Designing a minibinder against the acyl-CoA thioester hydrolase YbgC

The target is YbgC from Gammaproteobacteria: MPESLAEFRLPIRVYVEDTDAGGIVFYANYLKYMERARTELMRSLGFDKPALFDDMQFVVSQVSLKYHSPAILDDQISVTAVLSKASRVTFEMTQHVFRGDELLVEGWVKVACINSTSKRPQGMPKPMFNALTENFNQQA

The starting binder is: HSYPGIDLSLQELPMAIEHTAMRISYYFRRYRETGDERYRRFGEQAVRDLRELLRQFIEKLREQQ

The predicted pose of the binder on its target:
Amino acid sequence: MPESLAEFRLPIRVYVEDTDAGGIVFYANYLKYMERARTELMRSLGFDKPALFDDMQFVVSQVSLKYHSPAILDDQISVTAVLSKASRVTFEMTQHVFRGDELLVEGWVKVACINSTSKRPQGMPKPMFNALTENFNQQA
Amino acid sequence: HSYPGIDLSLQELPMAIEHTAMRISYYFRRYRETGDERYRRFGEQAVRDLRELLRQFIEKLREQQ
């Protein structure tokens, strides 16, 4: 069994609302699953309340997905979130979708940190940045 | 039943096209494996969806002067 060191995973059940008539998850819904995984990662690091974000929000600025096999209605899938690069105002993650050990979707996302009101760049609160980078700073 | 007239950005179109190609491959494979005509019809719809996505892509490329 491979080690799950430093790899956050979120279990998700595929529901009919996420799928086309043939039962395949629509391409855009993988982005929703990946966003949930990032949200739950931040929760697991202690950032589970809006006040801890100091009026900062995350906005995906770039995304790239590679589809190997479809997730299907009633599948139990897992969505990973692994930090690959970070600064105070952006970060990049590799996020994969698995069914058991089968890789279904490979993903990369770039996230910008912005002020919720002005929409200008705003750095992550320092405790948040430290927690995020300390837990994932091993990939080259 | 067809890929809707959703206006996708020039950046979104390649992802949608790749996903639709995977749908085509999956549904026609399931048709070959099972003989179930529903998979053939789903595969044919995915082909029509791909045609529409390509039409949008060509139009977006023309708009980008």

Nothing here has been tested in the laboratory: all structures and effects on binding are computed predictions.

Problem. Ser25, in the binder's first helix, has no steady contact with the target. What does arginine in its place do?

Solution. The change is expected to help, and this candidate becomes the reference, the design that later candidates build on and are compared with. Arg25 forms a hydrogen bond to the backbone of the target's His68, probably because its long side chain spans a gap that serine cannot.

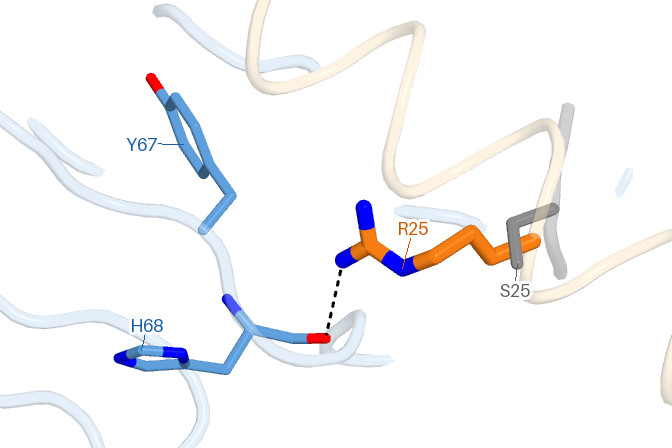
Arginine in place of Ser25 near the target's Tyr67 and His68, with the old side chain gray, the new one orange and target residues blue. In every panel, a dashed line is a polar contact in that particular model; the text goes by what most predictions agree on, which may be fewer bonds.

Problem. Phe42, in the binder's second helix, rests against the target's Ala21 and Gly22. How does leucine fare in its place?

Solution. The calculation is essentially indifferent, and the reference stays. Leucine touches only the target's Gly22, suggesting that an aromatic ring is dispensable here.

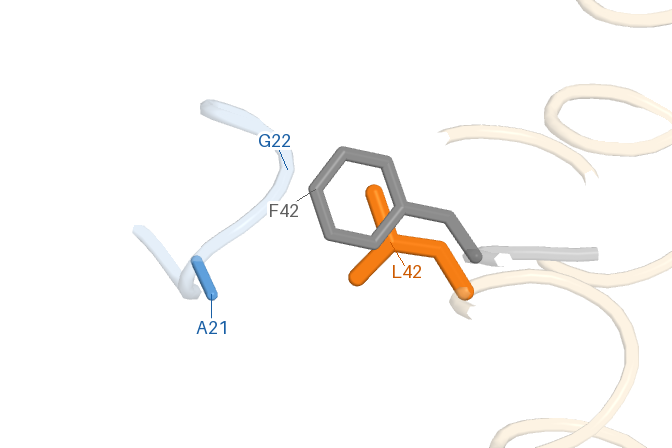
Leucine in place of Phe42, beside the target's Ala21 and Gly22.

Problem. In the first helix, the binder's Met22 lies against the target's Tyr67, Ser69 and Pro70, while Arg23 forms a salt bridge with the target's Asp20. What follows from tryptophan in place of Met22 and tyrosine in place of Arg23?

Solution. The pair is strongly disfavored by the calculation and is dropped. No reliable binding arrangement emerges. Crowding by the rings or loss of the positive charge could be responsible.

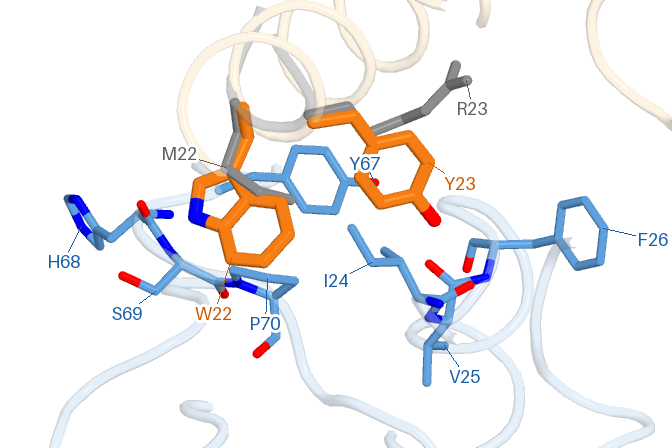
Tryptophan in place of Met22 and tyrosine in place of Arg23, overlaid on the reference pose near the target's Ile24, Tyr67 and Pro70.

Problem. The binder's Leu8 grazes the target's Tyr27. His19 hydrogen-bonds to the target's Val25 backbone and contacts its Phe26, Tyr27 and Tyr67, while Arg25 bonds to the target's His68 backbone. What about isoleucine in place of Leu8, valine in place of His19 and tyrosine in place of Arg25?

Solution. These changes are predicted to destabilize the complex severely, so the reference stands. The binder's placement becomes uncertain. Valine's side chain cannot hydrogen-bond, and tyrosine may not reproduce arginine's bond, but the effects cannot be separated.

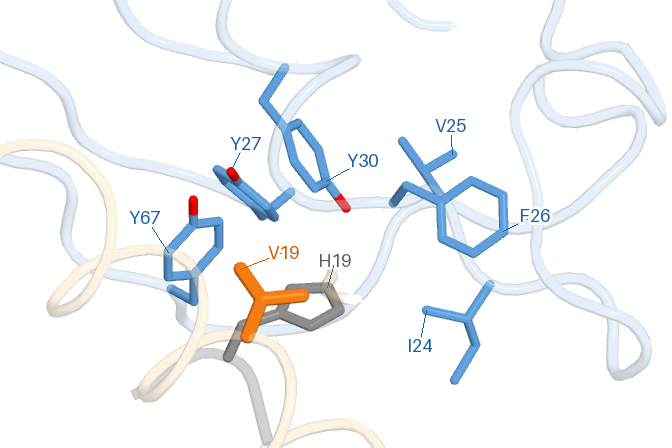
Valine in place of His19, with the target's Val25, Phe26, Tyr27 and Tyr67.

Problem. The binder's loop residue Pro4 has no steady target contact, and Glu18, in the first helix, only brushes the target's Leu65, Lys66 and Tyr67. What comes of alanine in place of Pro4 and serine in place of Glu18?

Solution. The calculation favors the pair, and both are kept. Ser18 settles against the target's Tyr67, and the binder's Met22 gains contact with the target's His68. Ala4 makes no steady contact. A smaller residue at 18 may let the helix sit closer, though neither change is tested alone.

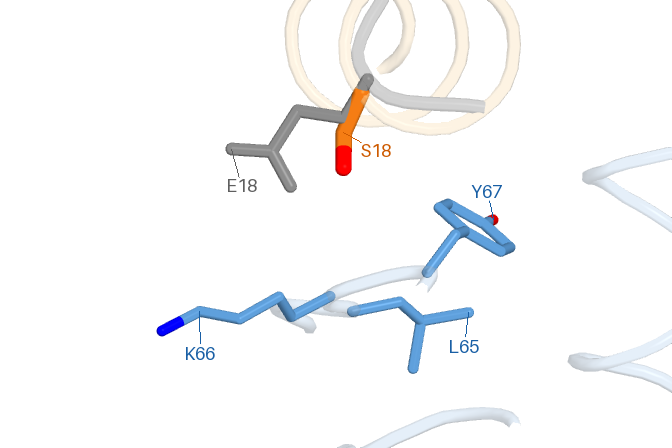
Serine in place of Glu18, beside the target's Leu65, Lys66 and Tyr67.

Problem. The binder's His19 bonds to the target's Val25 backbone amid its Phe26, Tyr27 and Tyr67. Leu53, in the second helix, has no steady target contact. How do tryptophan in place of His19 and phenylalanine in place of Leu53 fare?

Solution. Together they are predicted to stabilize the complex, and both enter the reference. Trp19 retains histidine's contacts and adds the target's Ile24, while Phe53 stays out of the interface. The binder's Tyr3 leaves the target's Tyr27 for its Phe26 and a hydrogen bond to Asp20. The binder's Tyr27 gives up the target's Asp20 and Ile24 and bonds to its Gly22 backbone. Tryptophan plausibly suits this aromatic patch by offering a larger ring that still donates a hydrogen bond, although Phe53 may contribute.

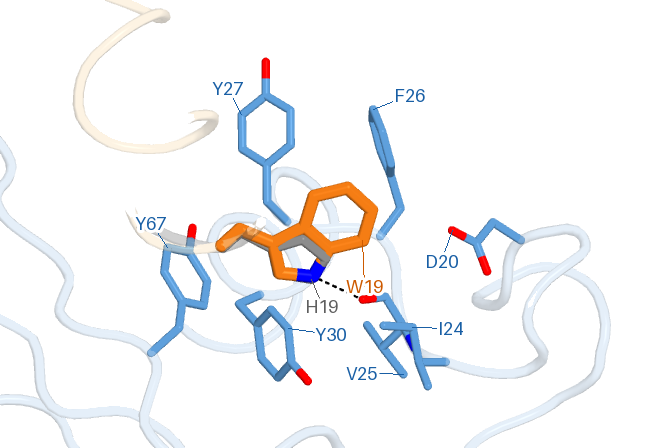
Tryptophan in place of His19, among the target's Ile24, Val25, Phe26, Tyr27 and Tyr67.

Problem. The binder's loop residues Ile6 and Gln11 lack steady target contacts, and Phe42 touches the target's Ala21 and Gly22. What happens with methionine in place of both Ile6 and Gln11, plus leucine in place of Phe42?

Solution. This combination is expected to help and is carried forward. Met6 reaches the target's Phe26 and Met11 its Val63, while Leu42 touches only its Gly22. Since leucine alone made little difference earlier, the added nonpolar packing of the methionines is the likelier explanation.

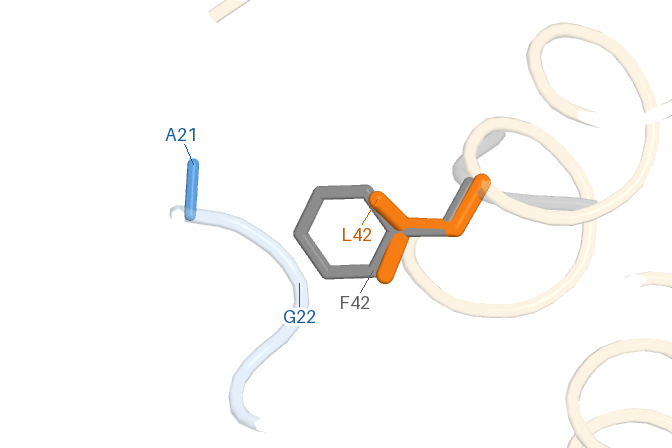
Leucine in place of Phe42, next to the target's Ala21 and Gly22.

Problem. Met15, in the binder's first helix, nestles among the target's Tyr27, Leu31, Val63, Leu65 and Tyr67. What is the effect of lysine in its place?

Solution. Lysine is expected to hurt and is not kept. Of those partners it retains only Tyr27 and Leu31. The binder's Glu12 gains a hydrogen bond to the target's Tyr27, but Met11 loses the target's Val63, and Ser18 loses a bond it makes in the reference to the target's Tyr67 backbone. A charged tip probably fits poorly in this hydrophobic patch.

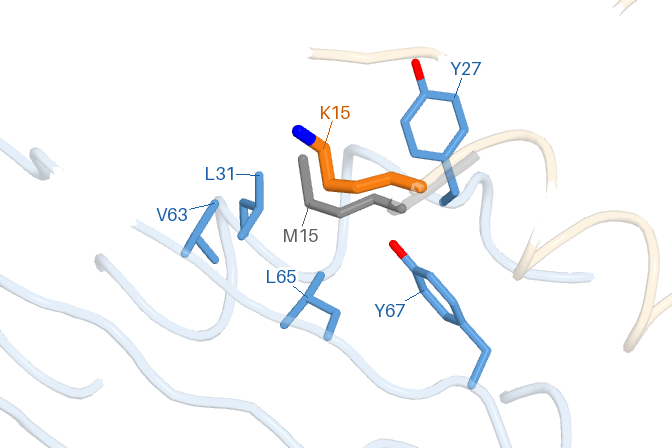
Lysine in place of Met15, with the target's Tyr27, Leu31, Val63, Leu65 and Tyr67.

Problem. The binder's Met22 lies along the target's Tyr67, His68, Ser69 and Pro70. How does leucine do in its place?

Solution. A large destabilization is predicted, and methionine stays. Leucine touches the same residues, and the binder's Tyr27 even regains the target's Asp20 and Ile24, though Ser18 loses its backbone bond. The contacts hardly explain so large an effect; perhaps a branched side chain follows this surface less well.

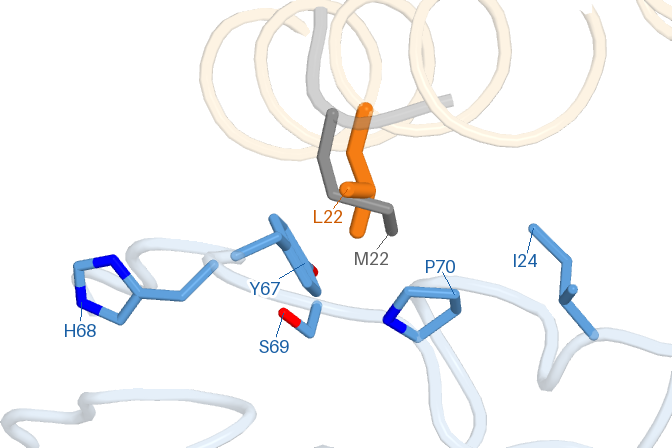
Leucine in place of Met22, along the target's Tyr67, His68, Ser69 and Pro70.

Problem. The binder's Met15 occupies the hydrophobic patch around the target's Leu65, and Arg23 now leans on the target's Ile24. What about leucine in place of Met15 and methionine in place of Arg23?

Solution. The calculation strongly disfavors this candidate, leaving the reference unchanged. Leu15 touches only the target's Tyr27 and Leu65, Met23 still meets its Ile24, and the binder's Ser18 loses its backbone bond. Leucine may lack methionine's reach, but removing the arginine could matter too.

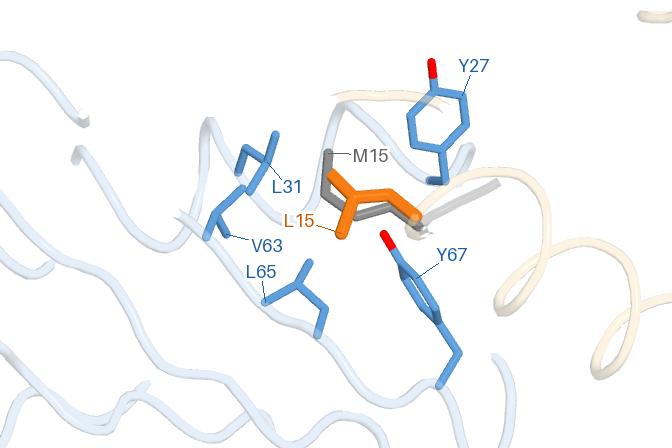
Leucine in place of Met15, with the target's Tyr27, Leu31, Val63, Leu65 and Tyr67.

Problem. Neither the binder's loop residue Asp7 nor Ala21, in its first helix, steadily touches the target. What results from lysine in place of Asp7 and glutamate in place of Ala21?

Solution. The pair is favored by the calculation and joins the reference. Neither new residue makes a steady target contact, so the interface offers no explanation. Glu21 might steady the helix by pairing with the binder's Arg25, one turn away, but that is conjecture.

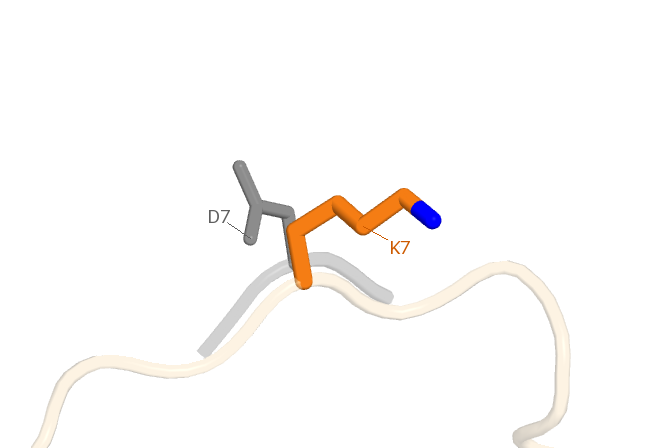
Lysine in place of Asp7, with no target residue near enough to draw.

Problem. The binder's Trp19 contacts the target's Ile24, Phe26, Tyr27 and Tyr67 and bonds to its Val25 backbone, while Leu42 touches its Gly22. How do histidine in place of Trp19 and phenylalanine in place of Leu42 compare?

Solution. These reversions are expected to hurt greatly and are discarded. His19 keeps the hydrogen bond but loses the target's Ile24, which the binder's Tyr27 picks up. Phe42 regains the target's Ala21. Given the earlier indifference at 42, the smaller ring at 19 is the main suspect.

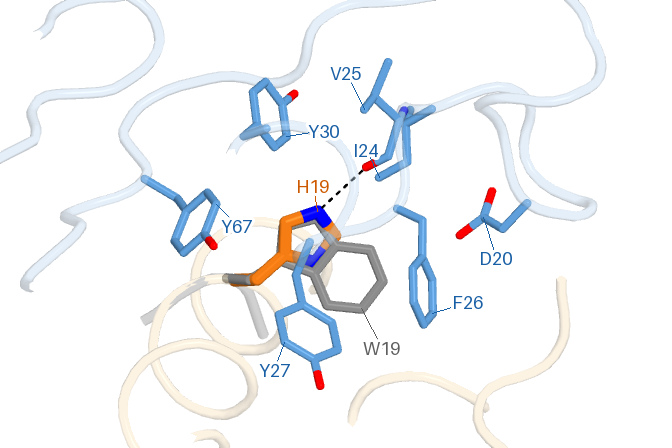
Histidine in place of Trp19, among the target's Ile24, Val25, Phe26, Tyr27 and Tyr67.

Problem. The binder's Arg23 rests on the target's Ile24. What does isoleucine in place of Arg23 do?

Solution. It is predicted to destabilize the complex substantially, so arginine remains. Ile23 only skims the target's Ile24, and although the binder's Tyr27 gains that contact, Ser18 and Arg25 lose their bonds to the target's backbone at Tyr67 and His68. Arginine's length and charge may help position the whole helix, consistent with the tyrosine and methionine candidates.

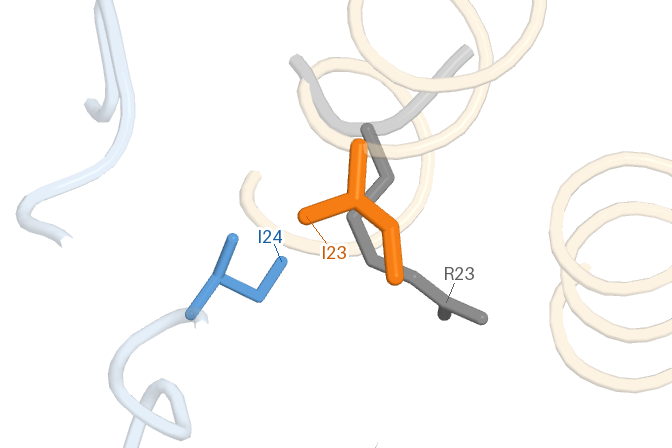
Isoleucine in place of Arg23, beside the target's Ile24.

Problem. The binder's Ser18 touches the target's Tyr67 and bonds to its backbone, and Trp19 sits in the adjoining aromatic patch. What follows from glutamate in place of Ser18 and histidine in place of Trp19?

Solution. Both are set aside, as the calculation heavily disfavors the pair. Glu18 touches the target's Tyr67 without the bond, and His19 loses its Ile24 and Phe26. The binder's Tyr3 gains packing against the target's Asp20, but Met11, Met15 and Arg25 lose the target's Val63, Tyr67 and His68, respectively. Either change could be loosening the helix's fit.

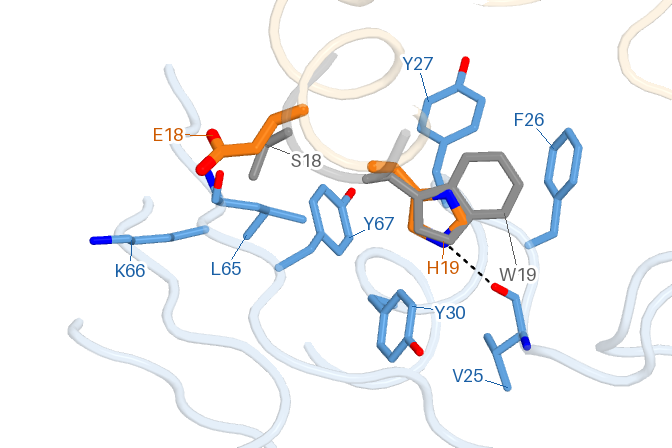
Glutamate in place of Ser18 and histidine in place of Trp19, near the target's Val25, Phe26, Tyr27 and Tyr67.

Problem. The binder's Ser18 offers its hydroxyl to the target's Tyr67 backbone. How does leucine fare in its place?

Solution. Leucine is expected to hurt considerably, and serine is retained. Leu18 touches the target's Tyr67 but its side chain cannot hydrogen-bond. The binder's Met11, Met15 and Met22 lose the target's Val63, Tyr67 and His68, respectively. As with glutamate, extra bulk may hold the helix away from the target's strand.

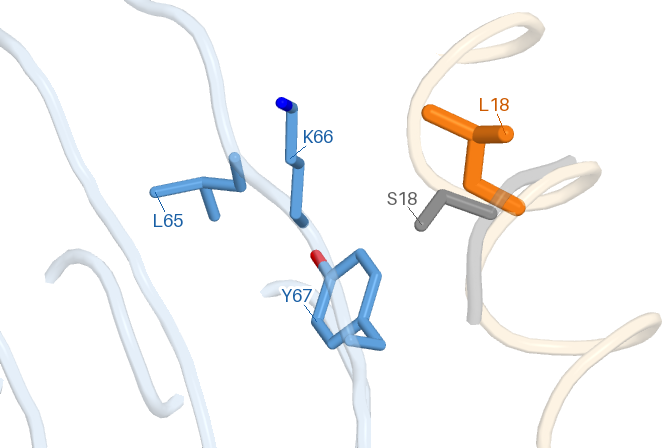
Leucine in place of Ser18, beside the target's Leu65, Lys66 and Tyr67.

Problem. Tyr26, in the binder's first helix, lies against the target's Ile24 and Pro70, and Leu42 touches its Gly22. What comes of glutamate in place of Tyr26 and asparagine in place of Leu42?

Solution. The prediction is a less stable complex, and the reference holds. Glu26 keeps only the target's Pro70, Asn42 scarcely reaches its Gly22, and the binder's Arg25 loses its bond to the target's Tyr67 backbone. Polar side chains probably cover these nonpolar spots poorly, though the blame cannot be divided.

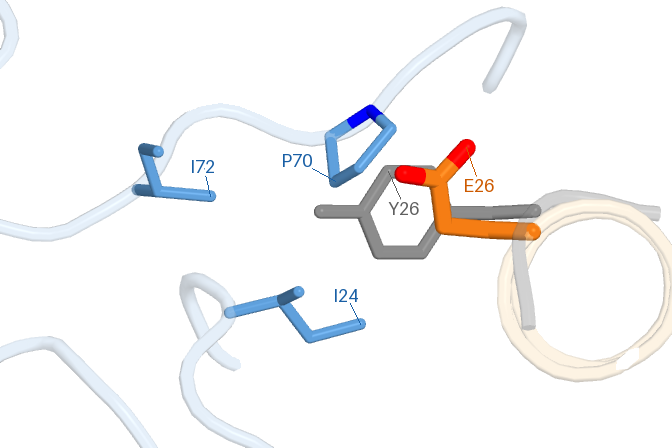
Glutamate in place of Tyr26, near the target's Ile24, Pro70 and Ile72.

The best design overall is the reference that gained Lys7 and Glu21. The calculation favors it far above the start and models its interface confidently. Its sequence is: HSYAGMKLSLMELPMAISWTEMRIRYYFRRYRETGDERYRRLGEQAVRDLREFLRQFIEKLREQQ

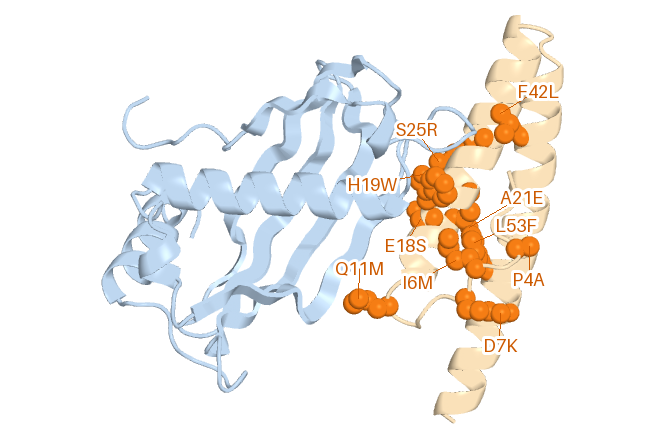
The final complex, with the target pale blue, the binder pale orange and side chains that differ from the start as orange spheres.

The predictions favor a binder whose first helix carries the interface, combining nonpolar packing with hydrogen bonds to the target's backbone. They prefer flexible methionine at binder position 15, against the target's Leu31, Val63 and Leu65, and at 22, along its Tyr67 to Pro70. Position 18 suits a small serine that bonds to the target's Tyr67 backbone, and 19 appears to suit tryptophan, which fills the aromatic patch and bonds to the target's Val25 backbone. Arginine is favored at 23, beside the target's Ile24, and at 25, reaching its Tyr67 and His68 backbone. On evidence from combined changes only, tyrosine at 26, methionines at 6 and 11, and a nonpolar residue at 42 look worth keeping.

The calculations argue against lysine at binder position 15, bulk at 18, leucine at 22 and isoleucine at 23, and less directly against leucine at 15 and a smaller side chain at 19. Even a hydrophobic replacement can be disfavored, apparently when its shape disturbs the helix's backbone bonds to this target.